# Designing a minibinder against the enamine deaminase RidA

The starting design is a 70-residue minibinder that lays its first helix against a helical region of the target, the enamine deaminase RidA from Planctomycetota.

Target sequence: MAKKVQKKYTLKDLDKMSIDEAQKLPFAERDMLLDLVLADGRKVGGKQPARQVGLMCDWFEEDAARLQKIKAVKICCGGFIPIDSTGEVPTLDPKGQFKLVFENIKNAIKKAGTNMDRIVNALIFMKNIDYWGQMNDVYRKYIRCSPTRAAIGCQDLNKSYQIEVVNLFAYKVAK

Starting binder sequence: MSRKKKLLRNYLLIVRSIREVDPPPAKEVLEATDREFRRLDKLLKEGKLPKRVIIEFEVKGVKIISDMNN

Here is the predicted structure of the unmutated complex.
């Protein structure tokens, strides 16, 4: 009996959904609501780039099904901070730090035997969220796929860090 | 997008991001997220949520700060 596994949601359901109601739902249904709210944002005049919203939703759903069909191994790539090869923070410039963090991710992903197109999530802590636009401009040069992403202002980043990417996960095909 | 929808969007995105972490963070991180967003939703319904909101909490060494003004 696999005919109906999950309830379908509409934009009307979304308009009425409270946080408390959402928290009572199975995670798969919460994911459907996320897809709806991101798709709704695309309809409202396209202020958010369609690539970010549309690709993030579509990529996530499609890649879950694709990962089931291939021999894929999920990799935890740890946290990334804007340090150079000596372990020092070489610049205080936020854009320079964004570039360095994404280069560090690129190098780690390559060493793990995969590539940037196979990232499945990106949790980004920023010291000053006002730099989000500049961060996103750099991000898009490195990460073309649309992984699940959150960019979060963080008051407790160590010392001179403007950015940290934590718990970054990617997959690779076995063998 | 209404403030109610922005709050829901940020909640759902953070929950999804936490669940995608491998190894998963302690379950208390997700529980704290649930609790904090319930608190914020109540403030929004009561007209007490400031226009510029930075959501902040820390549990088990994980700190979440979310800006819902985007």
């Amino acid at each position: 009996m696999a005919k109906k596994v999950q309830k379908k949601y509409t934009l009307k359901d979304l308009d009425k959904m409270s946080i408390d109601e959402a928290q009572k739902l199975p995670f798969a249904e919460r994911d459907m609501l996320l897809d709806l709210v991101l798709a709704d944002g695309r309809k409202v005049g396209g202020k958010q780039p369609a690539r970010q919203v549309g690709l993030m939703c579509d990529w996530f759903e499609e890649d879950a099904a694709r990962l089931q069909k291939i021999k894929a191994v999920k990799i935890c790539c740890g946290g990334f901070i804007p340090i150079d090869s000596t372990g020092e923070v070489p610049t205080l410039d936020p854009k320079g730090q964004f570039k360095l963090v994404f280069e560090n991710i690129k190098n780690a992903i390559k060493k793990a035997g995969t590539n940037m197109d196979r990232i499945v999530n990106a949790l980004i802590f920023m010291k000053n969220i006002d730099y989000w636009g500049q961060m996103n401009d750099v991000y898009r040069k490195y990460i073309r796929c649309s992984p699940t992403r959150a960019a979060i202002g963080c008051q407790d980043l160590n010392k001179s860090y403007q950015i940290e990417v934590v718990n970054l996960f990617a997959y690779k095909v076995a063998k | 997008m209404s403030r109610k929808k922005k709050l829901l969007r940020n909640y759902l995105l953070i929950v999804r991001s936490i669940r995608e972490v491998d190894p998963p963070p302690a379950k208390e991180v997700l529980e704290a997220t649930d609790r904090e967003f319930r608190r914020l939703d109540k403030l929004l319904k009561e007209g007490k949520l400031p226009k510029r909101v930075i959501i902040e909490f820390e549990v088990k060494g994980v700190k979440i700060i979310s800006d819902m003004n985007n």

The binder's Leu7, Leu8, Tyr11 and Leu12 cover a largely hydrophobic patch that includes target Met17, Ile19, Leu33 and Leu34, while its Lys5 forms salt bridges with target Asp15 and Asp40. Its second helix meets target Ile19 and Gln23, and Ile64, on a strand, reaches target Ile152.

Every structure and effect on binding here comes from a computer model, and none is measured. Each candidate makes substitutions in the incumbent, the best binder so far, and replaces it only if predicted to bind better.

## Candidate 1

Q: Binder Lys4 hydrogen-bonds to the backbone of target Asp15, while Thr33 has no steady partner. What follows from changing lysine 4 to glutamine and threonine 33 to valine?

A: The candidate is predicted to bind worse. The model cannot place it reliably, so its contacts are unknown. Disturbing the Lys4 hydrogen bond is a plausible cause, but the substitutions are not separated here.

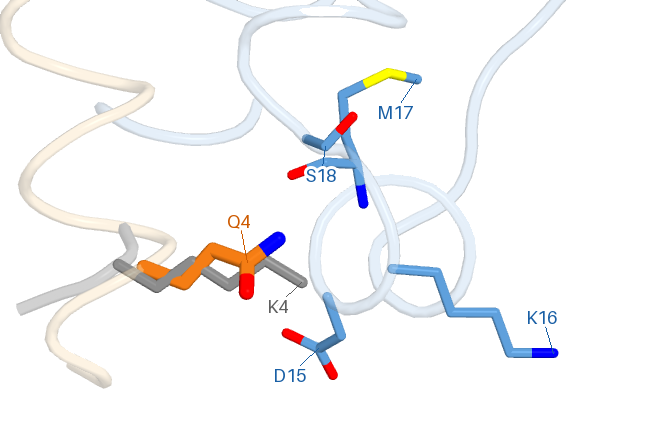
Lysine 4 to glutamine, overlaid on the earlier pose near target Asp15 and Met17, with old side chains gray, new ones orange and target residues blue. The close-ups each come from a single predicted structure, whose polar contacts are dashed; the text goes by what most predictions agree on, which may be fewer bonds.

## Candidate 2

Q: Binder Leu13 and Arg16 both rest on target Leu34, and Asp34 contacts target Gln23. What is the effect of leucine 13 to phenylalanine, arginine 16 to threonine and aspartate 34 to tryptophan?

A: This set is predicted to weaken binding greatly, and no trustworthy pose emerges. The aromatic rings may crowd the interface, or the short threonine may fail to reach target Leu34.

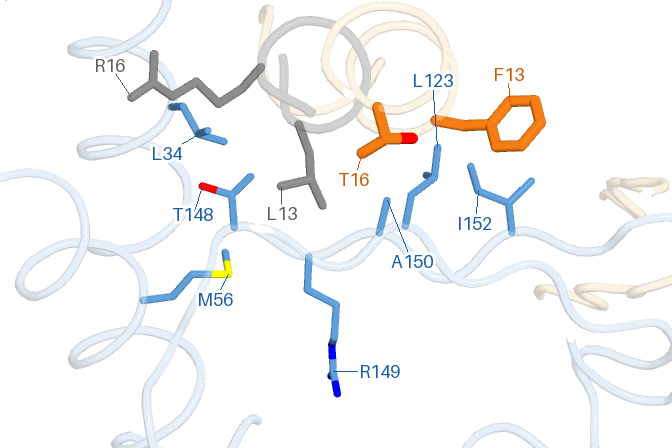
Leucine 13 to phenylalanine and arginine 16 to threonine, overlaid on the earlier pose near target Leu34 and Thr148.

## Candidate 3

Q: How does lysine 4 to glutamine, at the bond to target Asp15, combine with arginine 16 to leucine, beside target Leu34?

A: The result is expected to be a much weaker binder. Its placement is uncertain, so contacts offer no explanation, and neither substitution can be blamed alone.

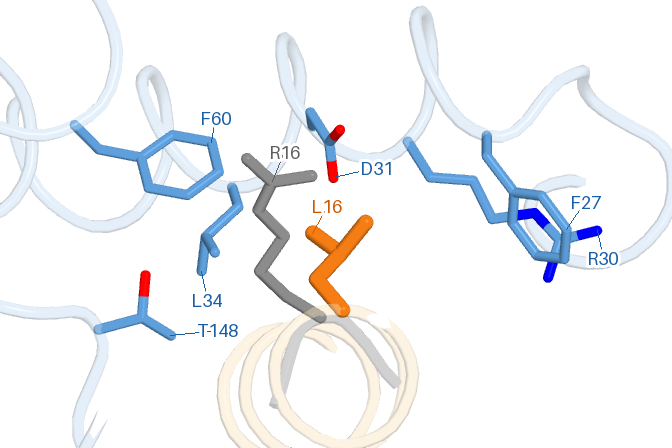
Arginine 16 to leucine, overlaid on the earlier pose near target Phe27, Arg30 and Leu34.

## Candidate 4

Q: Binder Leu13 lies against target Leu34, Glu20 grazes target Phe60 and Lys74, and Asp41 meets target Ile19. What comes of leucine 13 to glutamine, glutamate 20 to isoleucine and aspartate 41 to asparagine?

A: The calculation strongly disfavors the combination and settles on no dependable pose. A polar amide at position 13 may suit its hydrophobic neighbor poorly, though the other changes could matter too.

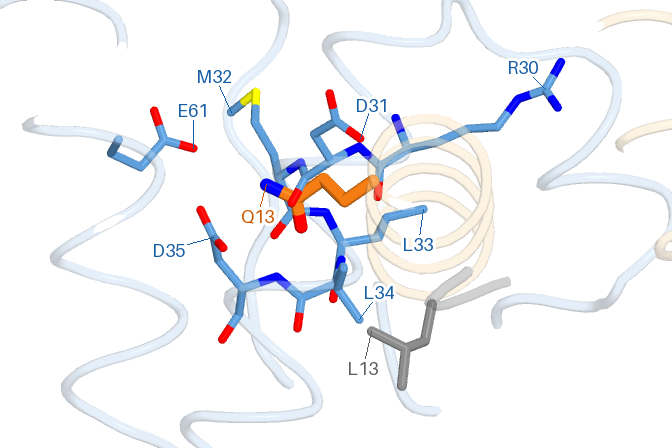
Leucine 13 to glutamine, overlaid on the earlier pose near target Leu33 and Leu34.

## Candidate 5

Q: Binder Tyr11 lies on target Ile19 and Gln23 and hydrogen-bonds to target Arg30, whereas Glu56 makes no lasting contact. How do tyrosine 11 to phenylalanine and glutamate 56 to arginine fare?

A: They are predicted to diminish binding, and the pose is unresolved. Phenylalanine keeps the ring but lacks the hydroxyl, so losing the bond to target Arg30 is a reasonable suspect.

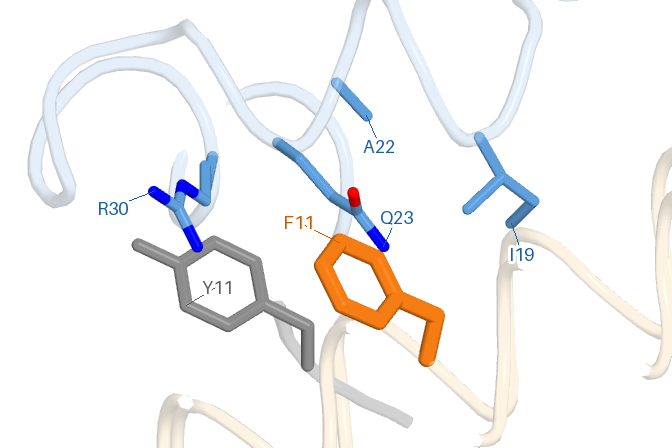
Tyrosine 11 to phenylalanine, with target Ile19, Gln23 and Arg30.

## Candidate 6

Q: Binder Leu13 touches target Leu34, and Arg19 rests on target Phe27 while pairing with target Asp31. What about leucine 13 to isoleucine with arginine 19 to asparagine?

A: Weaker binding is predicted, again without a reliable structure. Asparagine cannot form the salt bridge, and isoleucine branches closer to the helix backbone than leucine does. Either could be costly.

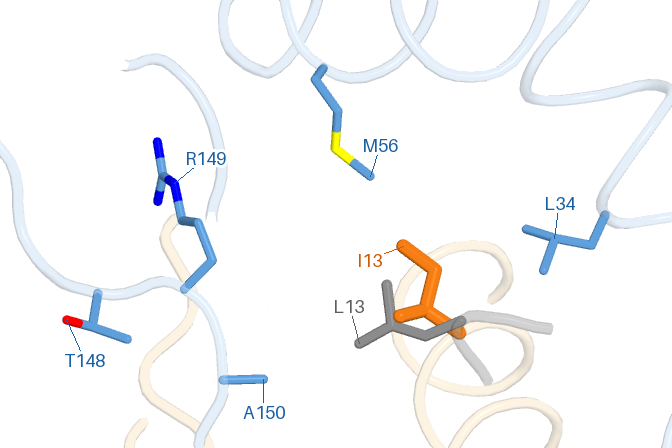
Leucine 13 to isoleucine, with target Leu34, Met56 and Thr148.

## Candidate 7

Q: Binder Arg16 leans on target Leu34, while Ser66 and Asn69 have no steady partners. What happens with arginine 16 to leucine, serine 66 to methionine and asparagine 69 to serine?

A: This candidate is predicted to bind better and becomes the incumbent. Leu16 nestles among target Phe27, Arg30, Asp31 and Leu34. Met66 brushes target Arg149 and Ala150, and Ser69 brushes target Ser146. The pose shifts, bringing binder Asn10 into a hydrogen bond with target Thr148 and breaking the bond made by binder Lys4.

Leucine plausibly fits here better than an arginine close to target Arg30. However, Candidate 3 also carries Leu16, so any benefit appears to depend on the accompanying changes.

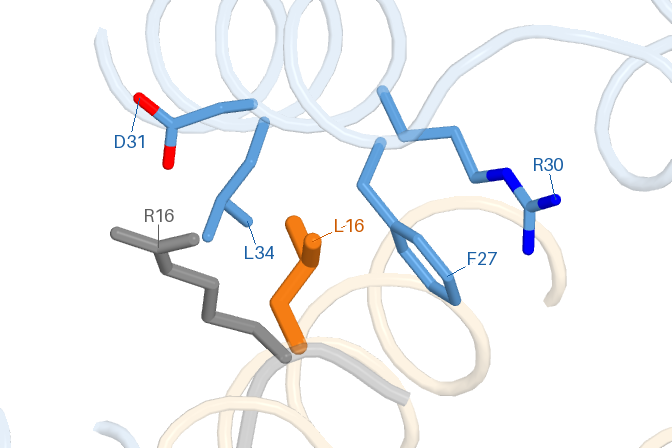
Arginine 16 to leucine among target Phe27, Arg30, Asp31 and Leu34, with the old binder overlaid on the new pose.

## Candidate 8

Q: Binder Glu20 now sits near the like charge of target Asp31. What does glutamate 20 to arginine do?

A: The reversal is predicted to weaken binding, even though Arg20 forms salt bridges with target Asp31 and Asp35. Binder Met1, Lys5 and Leu12 lose packing against target Val37, Leu14 and Arg30, respectively. Other contacts form, so the cause is unclear, but the new charge pairs may come at the expense of the helix's overall fit.

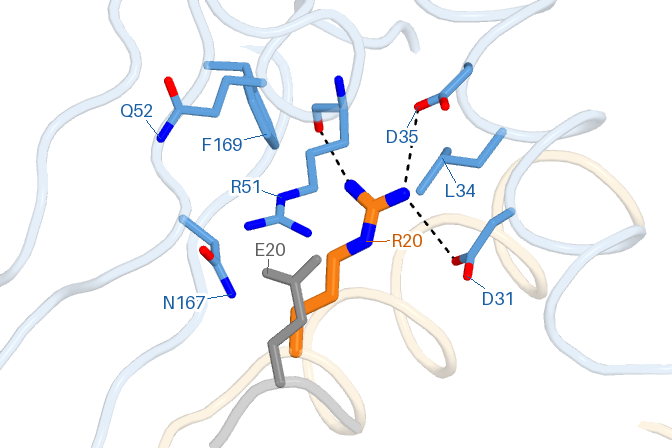
Glutamate 20 to arginine, with target Asp31 and Asp35.

## Candidate 9

Q: Binder Ser17 touches target Leu123 and hydrogen-bonds to target Asn167. Asp34 meets target Gln23, and Arg52 bonds to target Ser146 near the like charge of target Arg149. How does the model judge serine 17 to threonine, aspartate 34 to serine and arginine 52 to serine?

A: It expects a far weaker binder. Thr17 keeps the backbone bond to target Asn167 but loses the side-chain bond and the contact with target Leu123. Ser34 retains only its backbone bond, and Ser52 disengages. These losses probably add up, and threonine's extra methyl may be awkward at position 17.

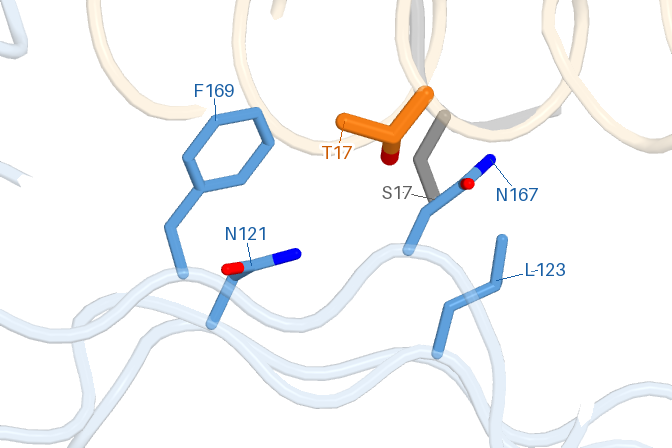
Serine 17 to threonine, with target Asn121, Leu123 and Asn167.

## Candidate 10

Q: Binder Ser17 bonds to target Asn167, Arg38 bonds to target Gln23, and Asp41 touches target Ile19. What results from serine 17 to proline, arginine 38 to histidine and aspartate 41 to glycine?

A: Binding is predicted to diminish sharply, with no credible pose. Proline and glycine both tend to destabilize helices, so the binder's own structure may suffer along with its contacts.

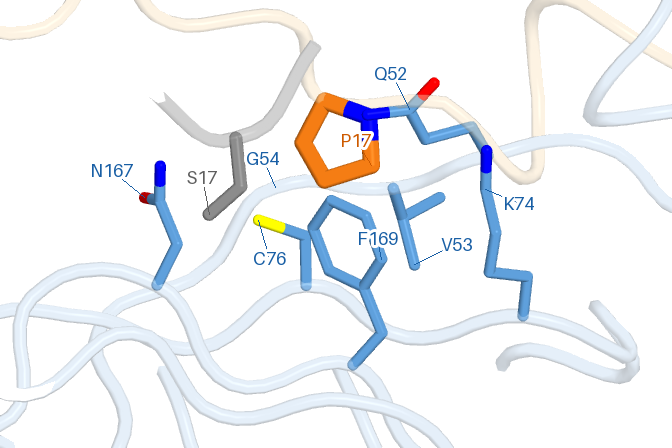
Serine 17 to proline, overlaid on the earlier pose near target Asn167 and Phe169.

## Candidate 11

Q: Binder Val21, in the loop after the first helix, presses on target Phe125. What is the effect of valine 21 to alanine?

A: The substitution is predicted to boost binding and is carried forward. Ala21 only skims target Leu123, Phe125, Val166 and Asn167, but binder Pro25 now reaches target Phe125 and Ile152. The smaller side chain probably lets the loop settle against the target's strands.

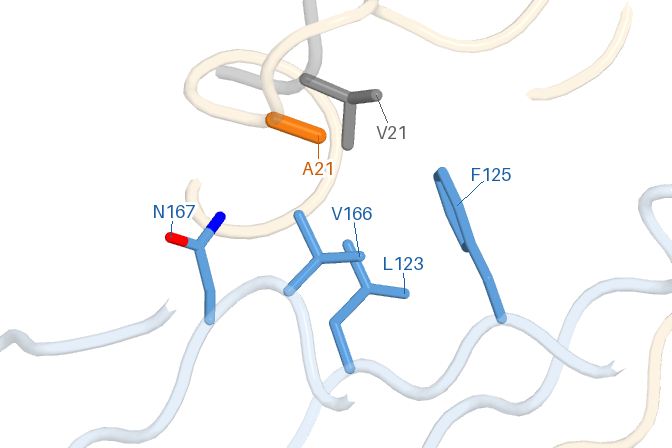
Valine 21 to alanine, with target Leu123, Phe125, Val166 and Asn167.

## Candidate 12

Q: In the incumbent, Lys4 again bonds to the backbone of target Asp15, while Lys27 and Glu28 have no steady partners. What follows from lysine 4 to glutamine, lysine 27 to glutamate and glutamate 28 to alanine?

A: The calculation disfavors this candidate. Gln4 makes only glancing contact with target Met17, Ser18 and Ile19, and the other new residues stay disengaged. The missing hydrogen bond may be responsible, along with lost packing of binder Pro25 on target Ile152 and binder Asp67 on target Trp132.

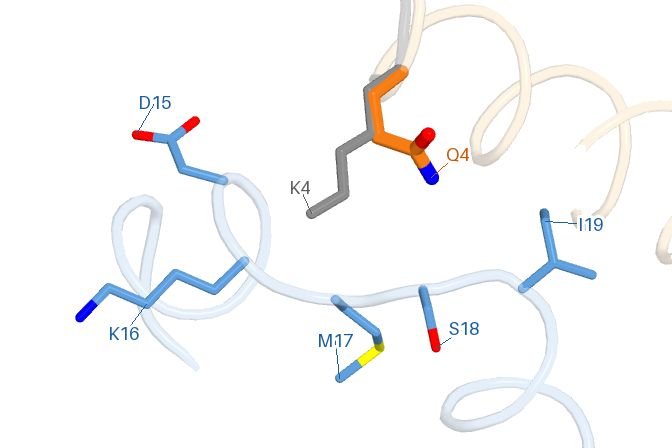
Lysine 4 to glutamine, with target Asp15, Met17, Ser18 and Ile19.

## Candidate 13

Q: Binder Lys4 holds the backbone of target Asp15, Arg19 lies on target Phe27, and Met66 now covers target Ala150. How do lysine 4 to glutamate, arginine 19 to glutamate and methionine 66 to alanine perform?

A: The candidate is predicted to bind much worse. Glu4 loses steady contact, and Ala66 hardly reaches the target. Glu19 stays on target Phe27 and gains a salt bridge to target Arg30, while binder Tyr11 loses its bond to that arginine. The new pairing seems too little to repay these losses.

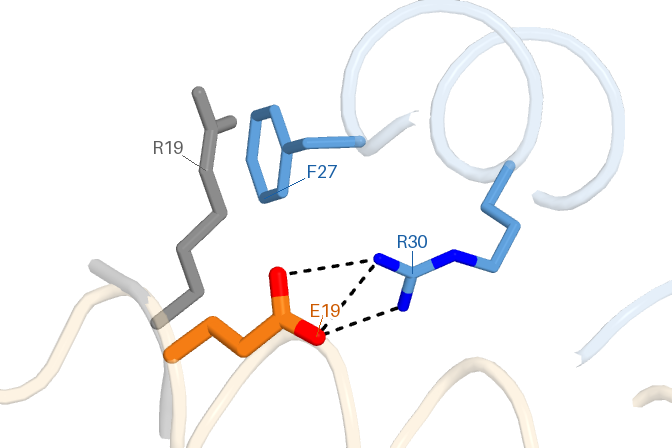
Arginine 19 to glutamate, with target Phe27 and Arg30.

## Candidate 14

Q: What happens with only lysine 4 to glutamine, at the bond to target Asp15, and lysine 27 to glutamate, which has no steady target contact?

A: A weaker binder is expected. Gln4 bonds to the backbone of target Met17 instead, and Glu27 finds no partner. Binder Met1 and Arg9 leave target Val37 and Leu38, suggesting that the start of the helix sits less well.

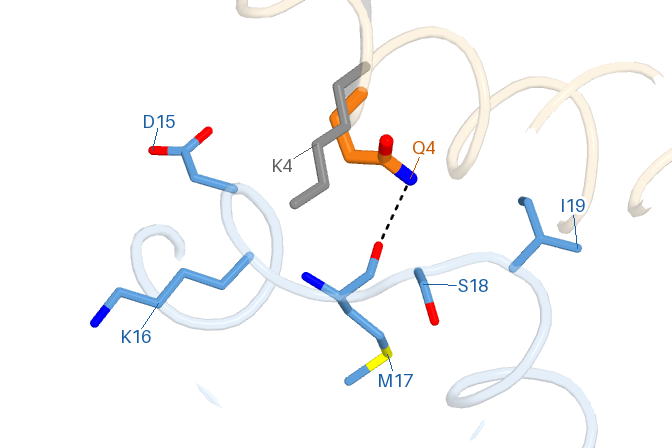
Lysine 4 to glutamine, with target Asp15 through Ile19.

## Candidate 15

Q: Besides the Lys4 bond to target Asp15, binder Glu20 bonds to target Gln52 near target Asp31, and Phe37 grazes target Ile19 and Gln23. What comes of lysine 4 to tyrosine, glutamate 20 to tyrosine and phenylalanine 37 to leucine?

A: They are heavily disfavored by the calculation, which leaves the pose in doubt. The tyrosines may disrupt polar contacts, and Leu37 may alter the binder's internal packing, but the individual effects are unknown.

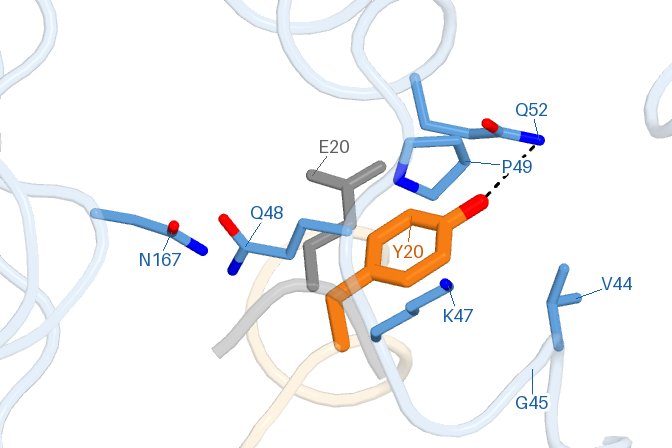
Glutamate 20 to tyrosine, with target Gln48, Gln52 and Asn167.

## Candidate 16

Q: What does lysine 4 to glutamine do alone, given the lysine's bond to the backbone of target Asp15?

A: It is predicted to weaken binding. Gln4 again bonds to the backbone of target Met17, while binder Pro25 and Asp67 lose their packing on target Ile152 and Trp132. This isolates a cost at position 4. Lysine's reach and positive charge probably suit the acidic surroundings better than glutamine, glutamate or tyrosine.

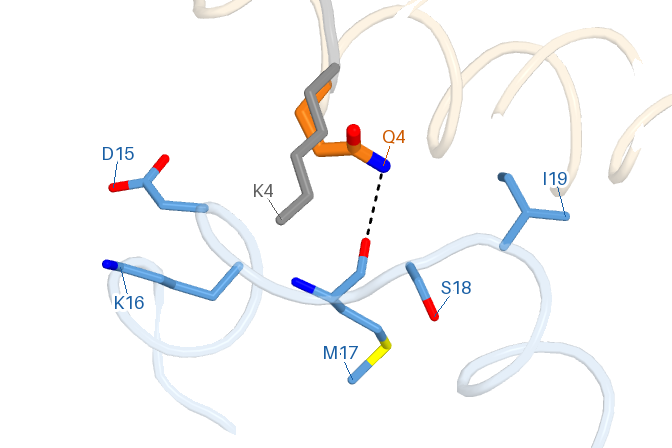
Lysine 4 to glutamine, with target Asp15, Lys16 and Met17.

## Candidate 17

Q: Binder Lys5 lies on target Leu14 and forms salt bridges with target Asp15 and Asp40, while Ile64 rests on target Ile152. What is the effect of lysine 5 to isoleucine and isoleucine 64 to lysine?

A: Much worse binding is predicted, and the pose shifts. Ile5 touches target Leu14, Asp15 and Val37 but cannot form salt bridges, and Lys64 has no stable contact. The swap likely mismatches both sites, removing charge beside acidic residues and adding it beside a hydrophobic one.

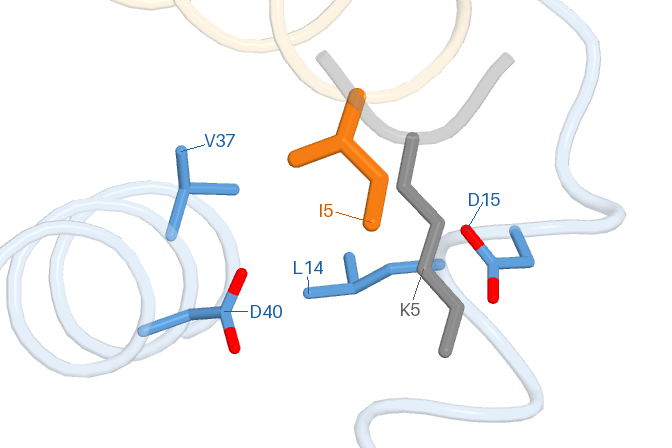
Lysine 5 to isoleucine near target Leu14, Asp15, Val37 and Asp40, with the old binder overlaid on the new pose.

## Candidate 18

Q: Binder Glu56 has no steady partner, and Ile64 meets target Ile152. How do glutamate 56 to lysine and isoleucine 64 to valine fare?

A: The pair is predicted to strengthen binding and gives the new incumbent. Val64 keeps the contact with target Ile152, while Lys56 has no lasting one. Valine suits a strand and preserves the hydrophobic character, but the contacts do not explain the gain or show which substitution supplies it.

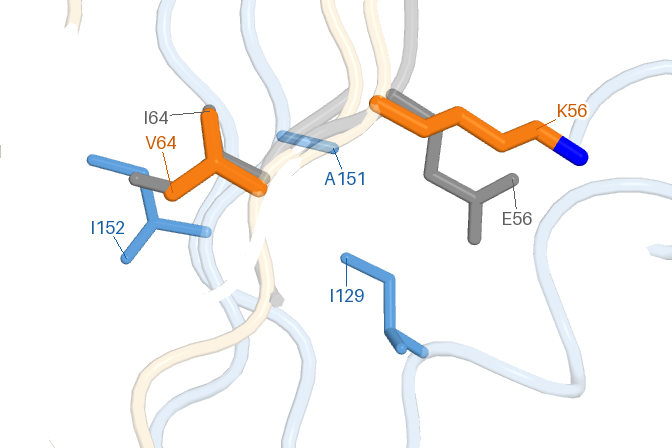
Isoleucine 64 to valine and glutamate 56 to lysine, with target Ile129, Ala151 and Ile152.

## The resulting design

Candidate 18 is the overall best. It is expected to be a far stronger binder than the starting design, and its interface is modelled with confidence. It carries Leu16, Met66 and Ser69 from Candidate 7, Ala21 from Candidate 11, and its own Lys56 and Val64.

Final binder sequence: MSRKKKLLRNYLLIVLSIREADPPPAKEVLEATDREFRRLDKLLKEGKLPKRVIIKFEVKGVKVIMDMSN

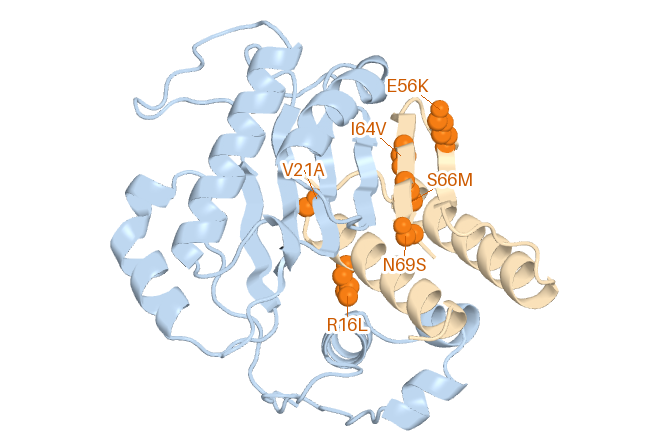
The final complex, with the target pale blue, the binder pale orange and side chains that differ from the start as orange spheres.

## What this target wants

The predictions favor a first helix with a basic beginning and a hydrophobic face. Binder Lys4 and Lys5 serve the acidic patch at target Asp15 and Asp40. Leucines at 7, 8, 12, 13 and 16 cover the surface around target Ile19, Leu33 and Leu34, while Tyr11 bonds to target Arg30. Small residues are favored where the helix ends, with Ser17 bonding to target Asn121 and Asn167 and Ala21 leaving room for the loop. On the second helix, Asp34 and Arg38 hold target Gln23.

The favored design also pairs binder residues 63 to 67, backbone to backbone, with the target strand from Arg149 to Gly153. Hydrophobic Val64, Ile65 and Met66 meet target Ile152, Trp132 and Ala150, respectively, and Asp67 forms a salt bridge with target Arg149.

The predictions argue most directly against glutamine at binder position 4, arginine at 20 and the bulkier valine at 21. Combined substitutions also caution against removing the Lys5 charge or the Tyr11 hydroxyl, replacing Leu13 or Ser17, putting charge at 64, and placing proline or glycine in the helices. In these models, a new salt bridge is not enough when the surrounding fit suffers.